Designing a minibinder for a prophage head-stabilizing protein

A surface that sets leucines beside arginines poses a chemical problem: a partner must cover nonpolar side chains without stranding the neighboring charges away from water. The P21 prophage-derived head-stabilizing protein of Escherichia coli O6:H1 presents such a site, part helix and part arginine-rich loop. All structures and outcomes here are computed predictions, untested by experiment.

The target sequence is: MVTVAELQALRQARLDLLTGKRVVSVQKDGRRIEYTAASLDELNRAINDAESVLGTTRCRRRPLGVRL

The starting binder, with 87 residues in four helices and their loops, is: MSELEEYFEEVLEMAKENPDKVEEILETFMEMARDIMWEEAQEKGLSEEAFERAFERFSSYVYRRAKRFAKENGLPLSEELFRFFFS

Predicted structure:
Amino acid sequence: MVTVAELQALRQARLDLLTGKRVVSVQKDGRRIEYTAASLDELNRAINDAESVLGTTRCRRRPLGVRL
Amino acid sequence: MSELEEYFEEVLEMAKENPDKVEEILETFMEMARDIMWEEAQEKGLSEEAFERAFERFSSYVYRRAKRFAKENGLPLSEELFRFFFS
């Protein structure tokens, strides 16, 4: 089961790697998973999967959609 | 909300070291912010319309700040950033 907190931790890890950290760990299902720049594709996949389960993807492309 | 603005400033400072990834960084930040604000809106019982207005205000602030940041630091902002915020 995926929670919003787990999704946000994955996104935080992505930000950390994009901003120059070499290794980031994320806790998921009581386990720690480490990501690096070399595994960024795996992290992106995990984020996409979590977004699909939680249904948040329908909102991600409308930051200003109400006015535009 | 103020925590998001404070964190956003930290994200911008860190992005200086990775200027070719600024759009990806901002995109990820905005996805995080949207879900945080949505969760708060749901807990408060706000309508989707009220949430969208609040998020639009925040998104506008982020875009304006990111443009100023890029200009001050000589960083390129591509049309992908504009499309993200205005498409």

Each variant is made from the baseline, the best design so far, and compared with it. Residues belong to the binder unless marked as the target's.

The first mutation, R34E, replaces a helix 2 arginine that rests against target C59. It would seem that R34E leaves predicted affinity slightly higher, and it enters the baseline. The glutamate contacts target T57 and C59 and hydrogen bonds to the backbone of target R58 and C59. A negative charge probably suits this arginine-rich loop better than another positive one.

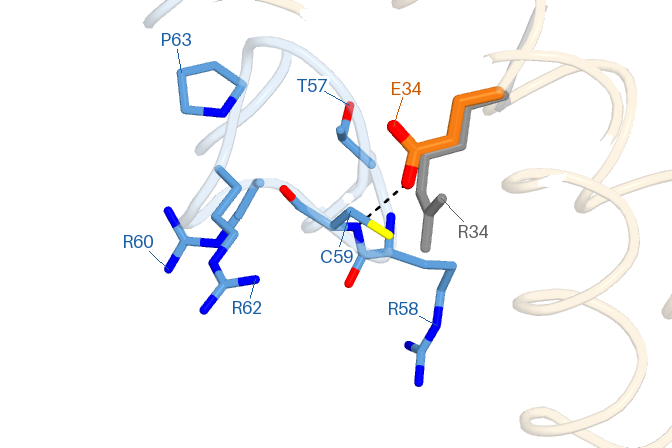
R34E beside target T57, R58 and C59, with the old side chain gray, the new one orange and target residues blue. These views use one predicted model apiece and draw its polar contacts as dashes; the description keeps to bonds found in a majority of the models.

E24D shortens a helix 2 residue that touches target L18 and hydrogen bonds through its backbone to target R14. Against the baseline, E24D likely ties on predicted binding, and it is set aside. Aspartate keeps both contacts and forms a salt bridge with target R14 as the binder shifts. Either acid appears to serve.

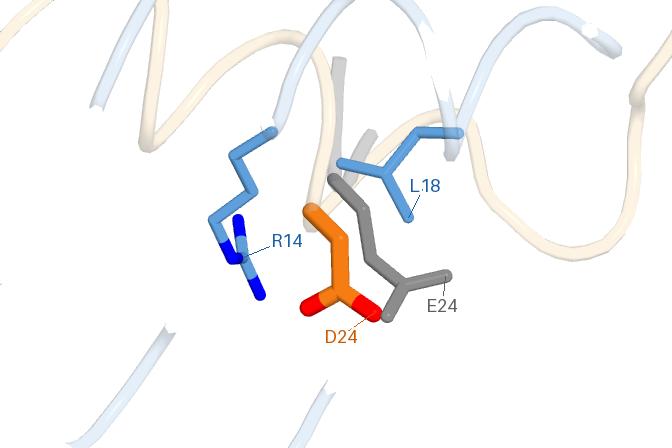
E24D with target R14 and L18.

T28I removes a helix 2 hydroxyl. The threonine lies against target R11 and L15 and hydrogen bonds to target R14. The binder with T28I is predicted to underperform the baseline slightly, so threonine stays. Isoleucine touches the same residues, but its side chain cannot hydrogen bond, which plausibly accounts for the small loss.

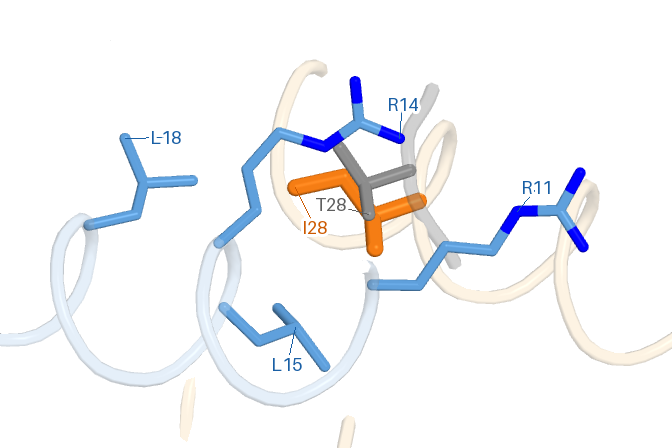
T28I with target R11, R14 and L15.

The next variant combines D35Q and F55W. D35, in helix 2, forms a salt bridge with target R11, touches target T56 and hydrogen bonds to the target T57 backbone; F55, in helix 3, meets target C59. Applied to this binder, the pair yields predicted binding about equivalent to the baseline and is not kept. Q35 lies against target V4 and Q8, while W55 grazes target R60. E34 trades its hydrogen bonds for a salt bridge with target R60, so gains and losses may cancel.

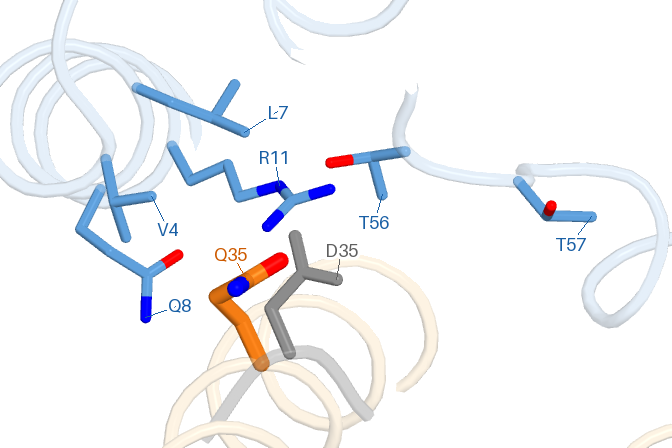
D35Q with target V4, Q8, R11 and T57.

A15Y, E34N and S87W come together. A15 has no lasting target contact, E34 holds target T57 through C59, and the terminal S87 brushes target R62. As far as predicted binding goes, the set is slightly detrimental and is dropped. N34 hydrogen bonds to target R61, W87 pairs backbones with target G65, and Y15 finds no partner. Losing the charge at 34 may contribute, although no mutation is isolated.

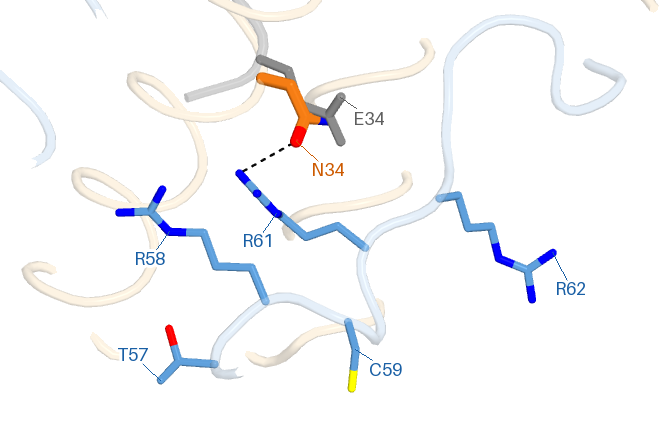
E34N with target T57, C59 and R61.

Another variant carries E17Q, D35S and S87W. E17 and S87 only skim target T19 and R62, respectively, while D35 pairs with target R11. These mutations would seem to leave computed affinity lower, and the baseline stands. S35 hydrogen bonds to target R11, W87 lies against target L64 and G65, and Q17 has no stable contact. A weakened hold on target R11 is a possible cause, since the salt bridge disappears and T28 and E31 also lose interactions with it.

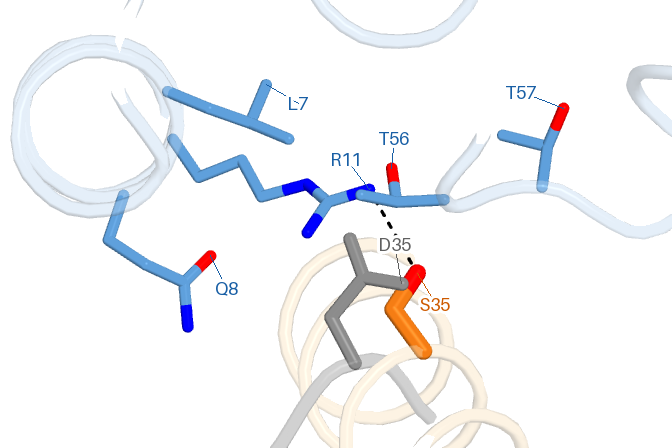
D35S with target Q8, R11 and T57.

D35Q is now joined by E56K and S87Q. The old residues contact target R11, V66 and, faintly, R62, respectively. Against the baseline, this set likely wins slightly on predicted binding, and all three mutations are carried forward. Q35 again meets target V4 and Q8, K56 makes no lasting contact, and Q87 grazes target P63. The binder resettles with V11 against target L15. Because the Q35 and V11 contacts also arise in the earlier tie, they do not fully explain the gain.

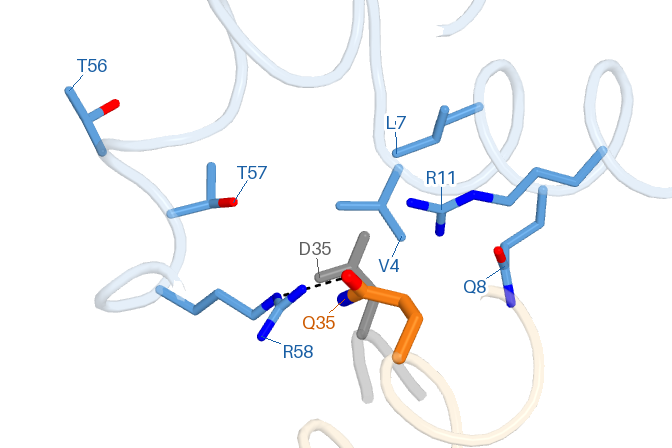
D35Q with target V4, Q8, R11 and R58.

M1S, E24D and E52D follow. M1 has no regular partner, E24 pairs with target R14 and touches target L18, and E52 brushes target R61. The binder with these mutations is predicted to outbind the baseline and replaces it. D24 retains the backbone hydrogen bond to target R14 and the leucine contact but lacks the salt bridge; S1 and D52 do not engage the target. The contacts leave this improvement unexplained.

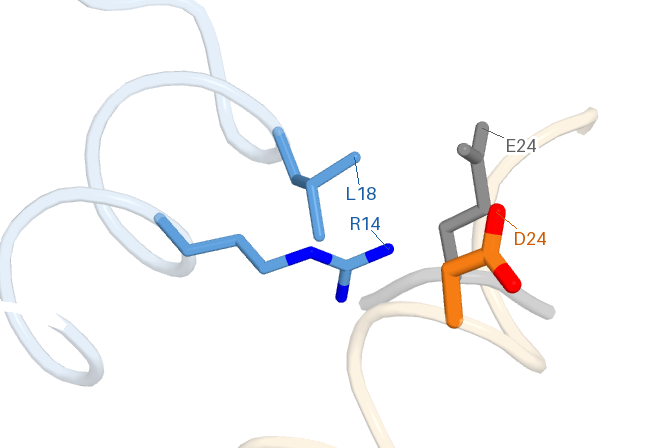
E24D beside target R14 and L18.

N18R alters the loop between helices 1 and 2, where asparagine touches target T19 and hydrogen bonds to its backbone. Applied alone, N18R yields a binder expected to be tighter, which becomes the baseline. Arginine still touches target T19 but bonds to the target L18 backbone. The binder also shifts, bringing M32 against target L15 and E34 into a salt bridge with target R61. The benefit may come from this repositioning as much as from the local contact.

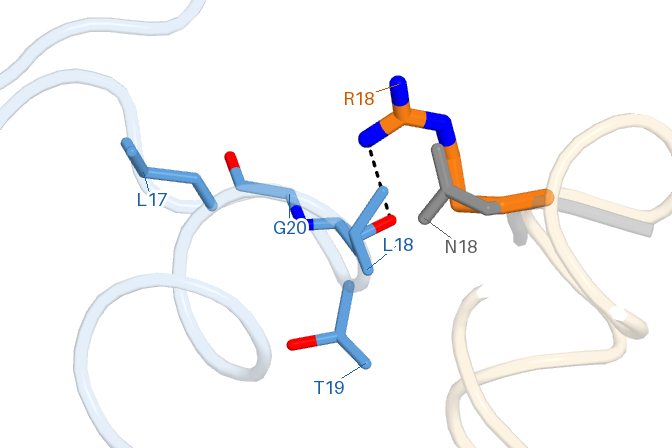
N18R with target L18, T19 and G20.

M14L and W38T change a helix 1 methionine resting on target T19 and a helix 2 tryptophan that skims target T57. As far as modelled binding goes, they are neutral, and neither is retained. L14 preserves the methionine's contact, and T38 grazes target T57 and R60. One nonpolar side chain apparently substitutes for another, while the tryptophan has little contact to lose.

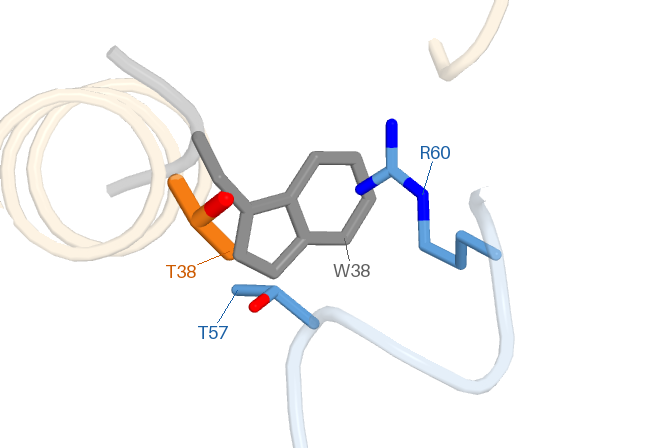
W38T with target T57 and R60.

The next variant contains E6A, R18N and E31L. E6 lacks a target partner, and R18 contacts target L18 and T19. E31, in helix 2, forms a salt bridge with target R11 but lies near the like charge of target E51. It would seem that the set leaves predicted affinity about where it was, so the baseline remains. A6 stays uninvolved, N18 recovers its bond to the target T19 backbone, and L31 meets target R11 and R58. Relief of repulsion may offset losing the salt bridge and the arginine.

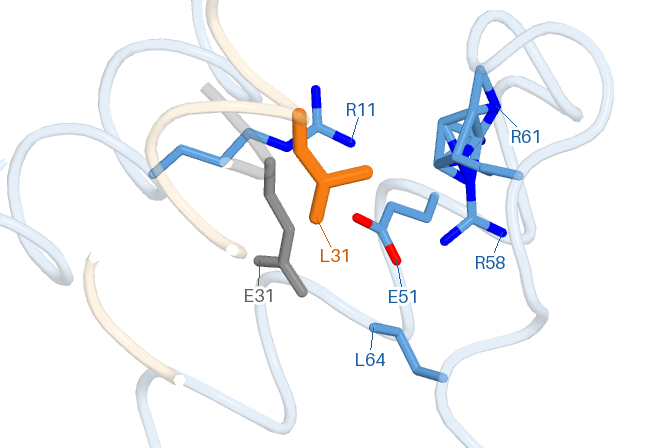
E31L with target R11, E51 and R58.

K21Y, Q35T and Q87D are tried together. K21 leans on target L18, Q35 on target V4 and Q8, and Q87 has no persistent contact. Against the baseline, the variant likely ties on computed binding and is not adopted. Y21 still covers target L18, and D87 remains free. T35 keeps target Q8 and exchanges target V4 for a hydrogen bond to target R11, perhaps an even trade.

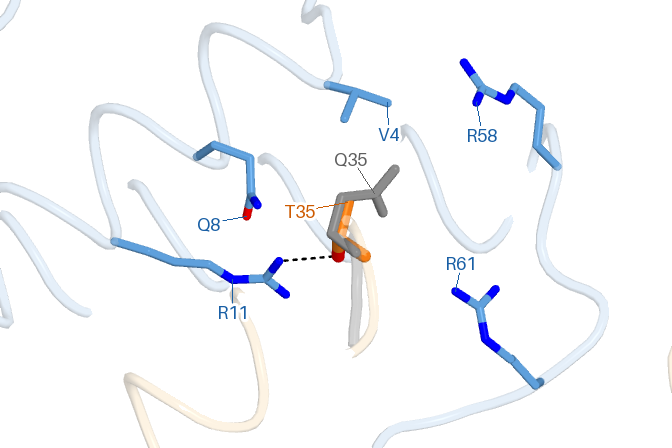
Q35T with target V4, Q8 and R11.

E31N and W38Y replace the glutamate near target R11 and E51 and the tryptophan grazing target T57. The binder with this pair is predicted to outbind the baseline, and both mutations are kept. N31 touches target R11 and R60 and hydrogen bonds to the latter's backbone, while Y38 lies against target R58. In the altered pose, E23 and D24 form salt bridges with target R62. Removing a repulsive charge while engaging the loop probably helps, but the credit cannot be divided.

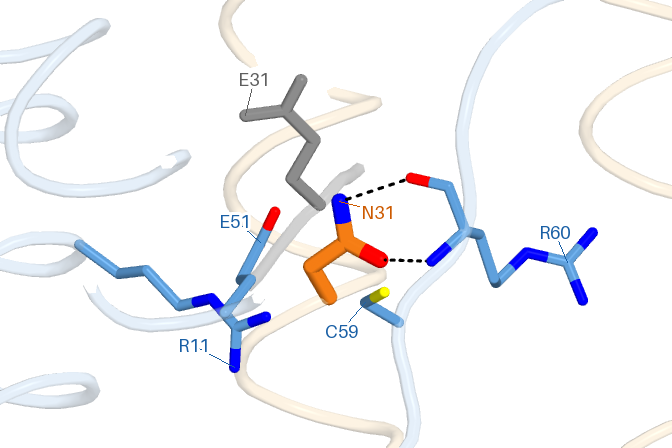
E31N with target R11, E51 and R60.

N31F and F85T alter residues that both hydrogen bond to target R60, F85 doing so through its backbone in helix 4. As far as predicted binding goes, the pair is detrimental and is discarded. F31 contacts target R11, C59 and R61, and T85 meets target L64. The likely cost is the loss of those hydrogen bonds, along with the salt bridges from E23 and D24 to target R62.

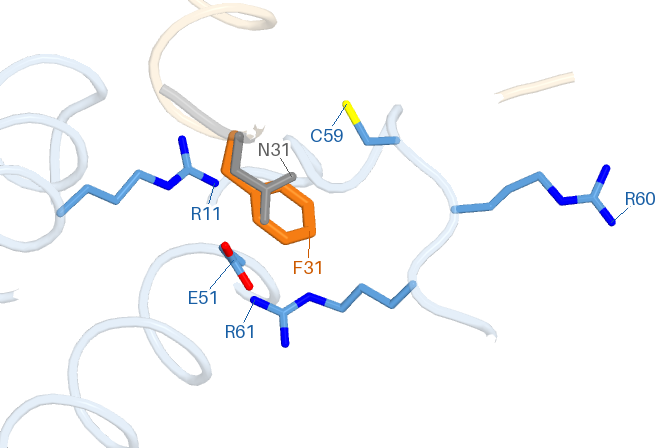
N31F with target R11, C59, R60 and R61.

I25S puts a small polar residue in helix 2, where isoleucine sits against target L15, L18 and T19. Applied to this binder, I25S yields far looser predicted binding and is rejected. The variant cannot be placed reliably on the target, so its contacts are uncertain. Serine presumably lacks the size and nonpolar surface needed to cover the leucines.

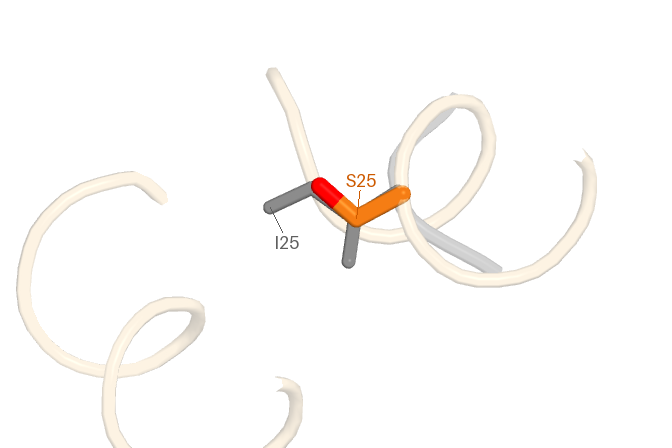
I25S, with the previous binder superimposed on the new pose.

E23W and N31W introduce tryptophans where E23 pairs with target R62 and N31 contacts target R11 and R60. It would seem that they leave predicted affinity far lower, and neither is kept. W23 only brushes target R62. W31 spreads across target R11 and C59 through R61 without the asparagine's hydrogen bond, and D24 and E27 lose their salt bridges to target R62. Added bulk appears to be a poor substitute for these polar interactions.

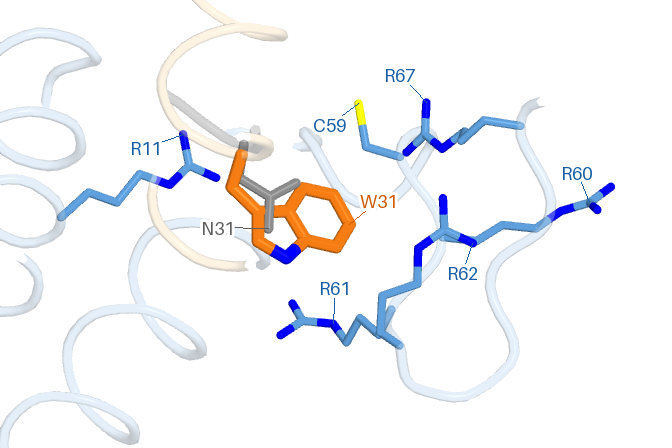
N31W with target R11, C59, R60, R61 and R62.

E27S, N31E and Y38W all lie in helix 2. E27 forms salt bridges with target R62 and R67, N31 bonds to the target R60 backbone, and Y38 touches target R58. Against the baseline, the set likely loses on predicted binding and is left out. S27 meets target L68 and W38 meets target R60. E31 pairs with target R11 and R62 but again approaches target E51. That repulsion, together with salt bridges lost at 23, 24 and 27, may explain the decline.

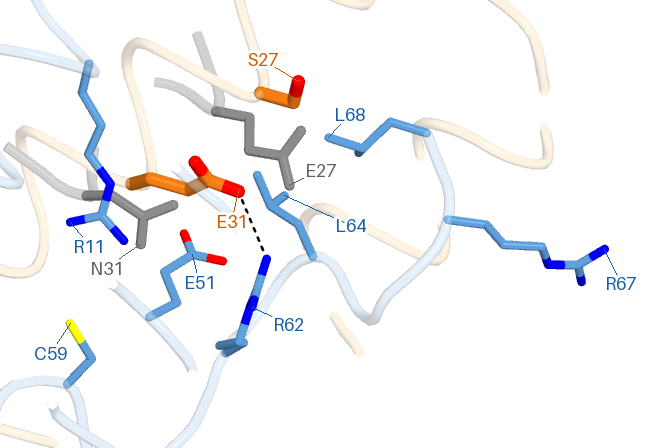
N31E and E27S with target R11, E51, R62, R67 and L68.

The best design overall carries M1S, N18R, E24D, E31N, R34E, D35Q, W38Y, E52D, E56K and S87Q. It is predicted to bind far better than the starting binder, with a confidently modelled interface.

Its sequence is: SSELEEYFEEVLEMAKERPDKVEDILETFMNMAEQIMYEEAQEKGLSEEAFDRAFKRFSSYVYRRAKRFAKENGLPLSEELFRFFFQ

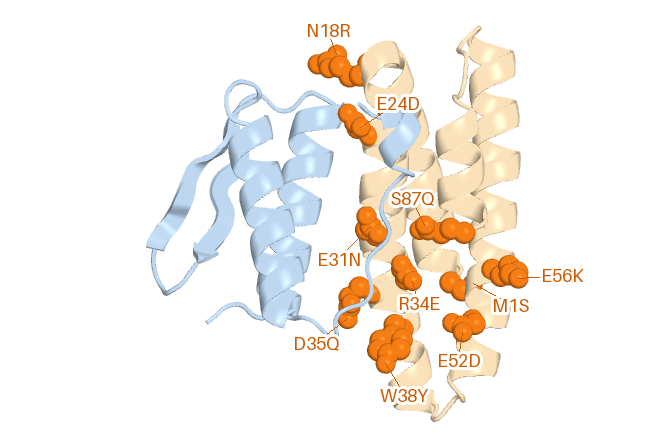
The final complex, with the target pale blue, the binder pale orange and side chains that differ from the start shown as orange spheres.

The predictions favor a binder whose helix 2 supplies both nonpolar cover and polar partners. I25 is the clearest anchor, covering target L15, L18 and T19, a patch also contacted by Y7, V11, M14, K21 and M32. Nearby, arginine is favored at 18, and threonine at 28, which hydrogen bonds to target R14, is slightly preferred to isoleucine.

Toward the target's arginines, the predictions favor acids at 23, 24, 27 and 34, a small neutral amide at 31 together with tyrosine at 38, and glutamine or threonine at 35. F84 and F85 add backbone hydrogen bonds to target R60. Most of these preferences rest on combined mutations and are correspondingly less certain. The changes to avoid appear to be a small polar residue at 25, an acid at 31 beside target E51, and large aromatics at 23 or 31 that displace polar contacts with the target's loop.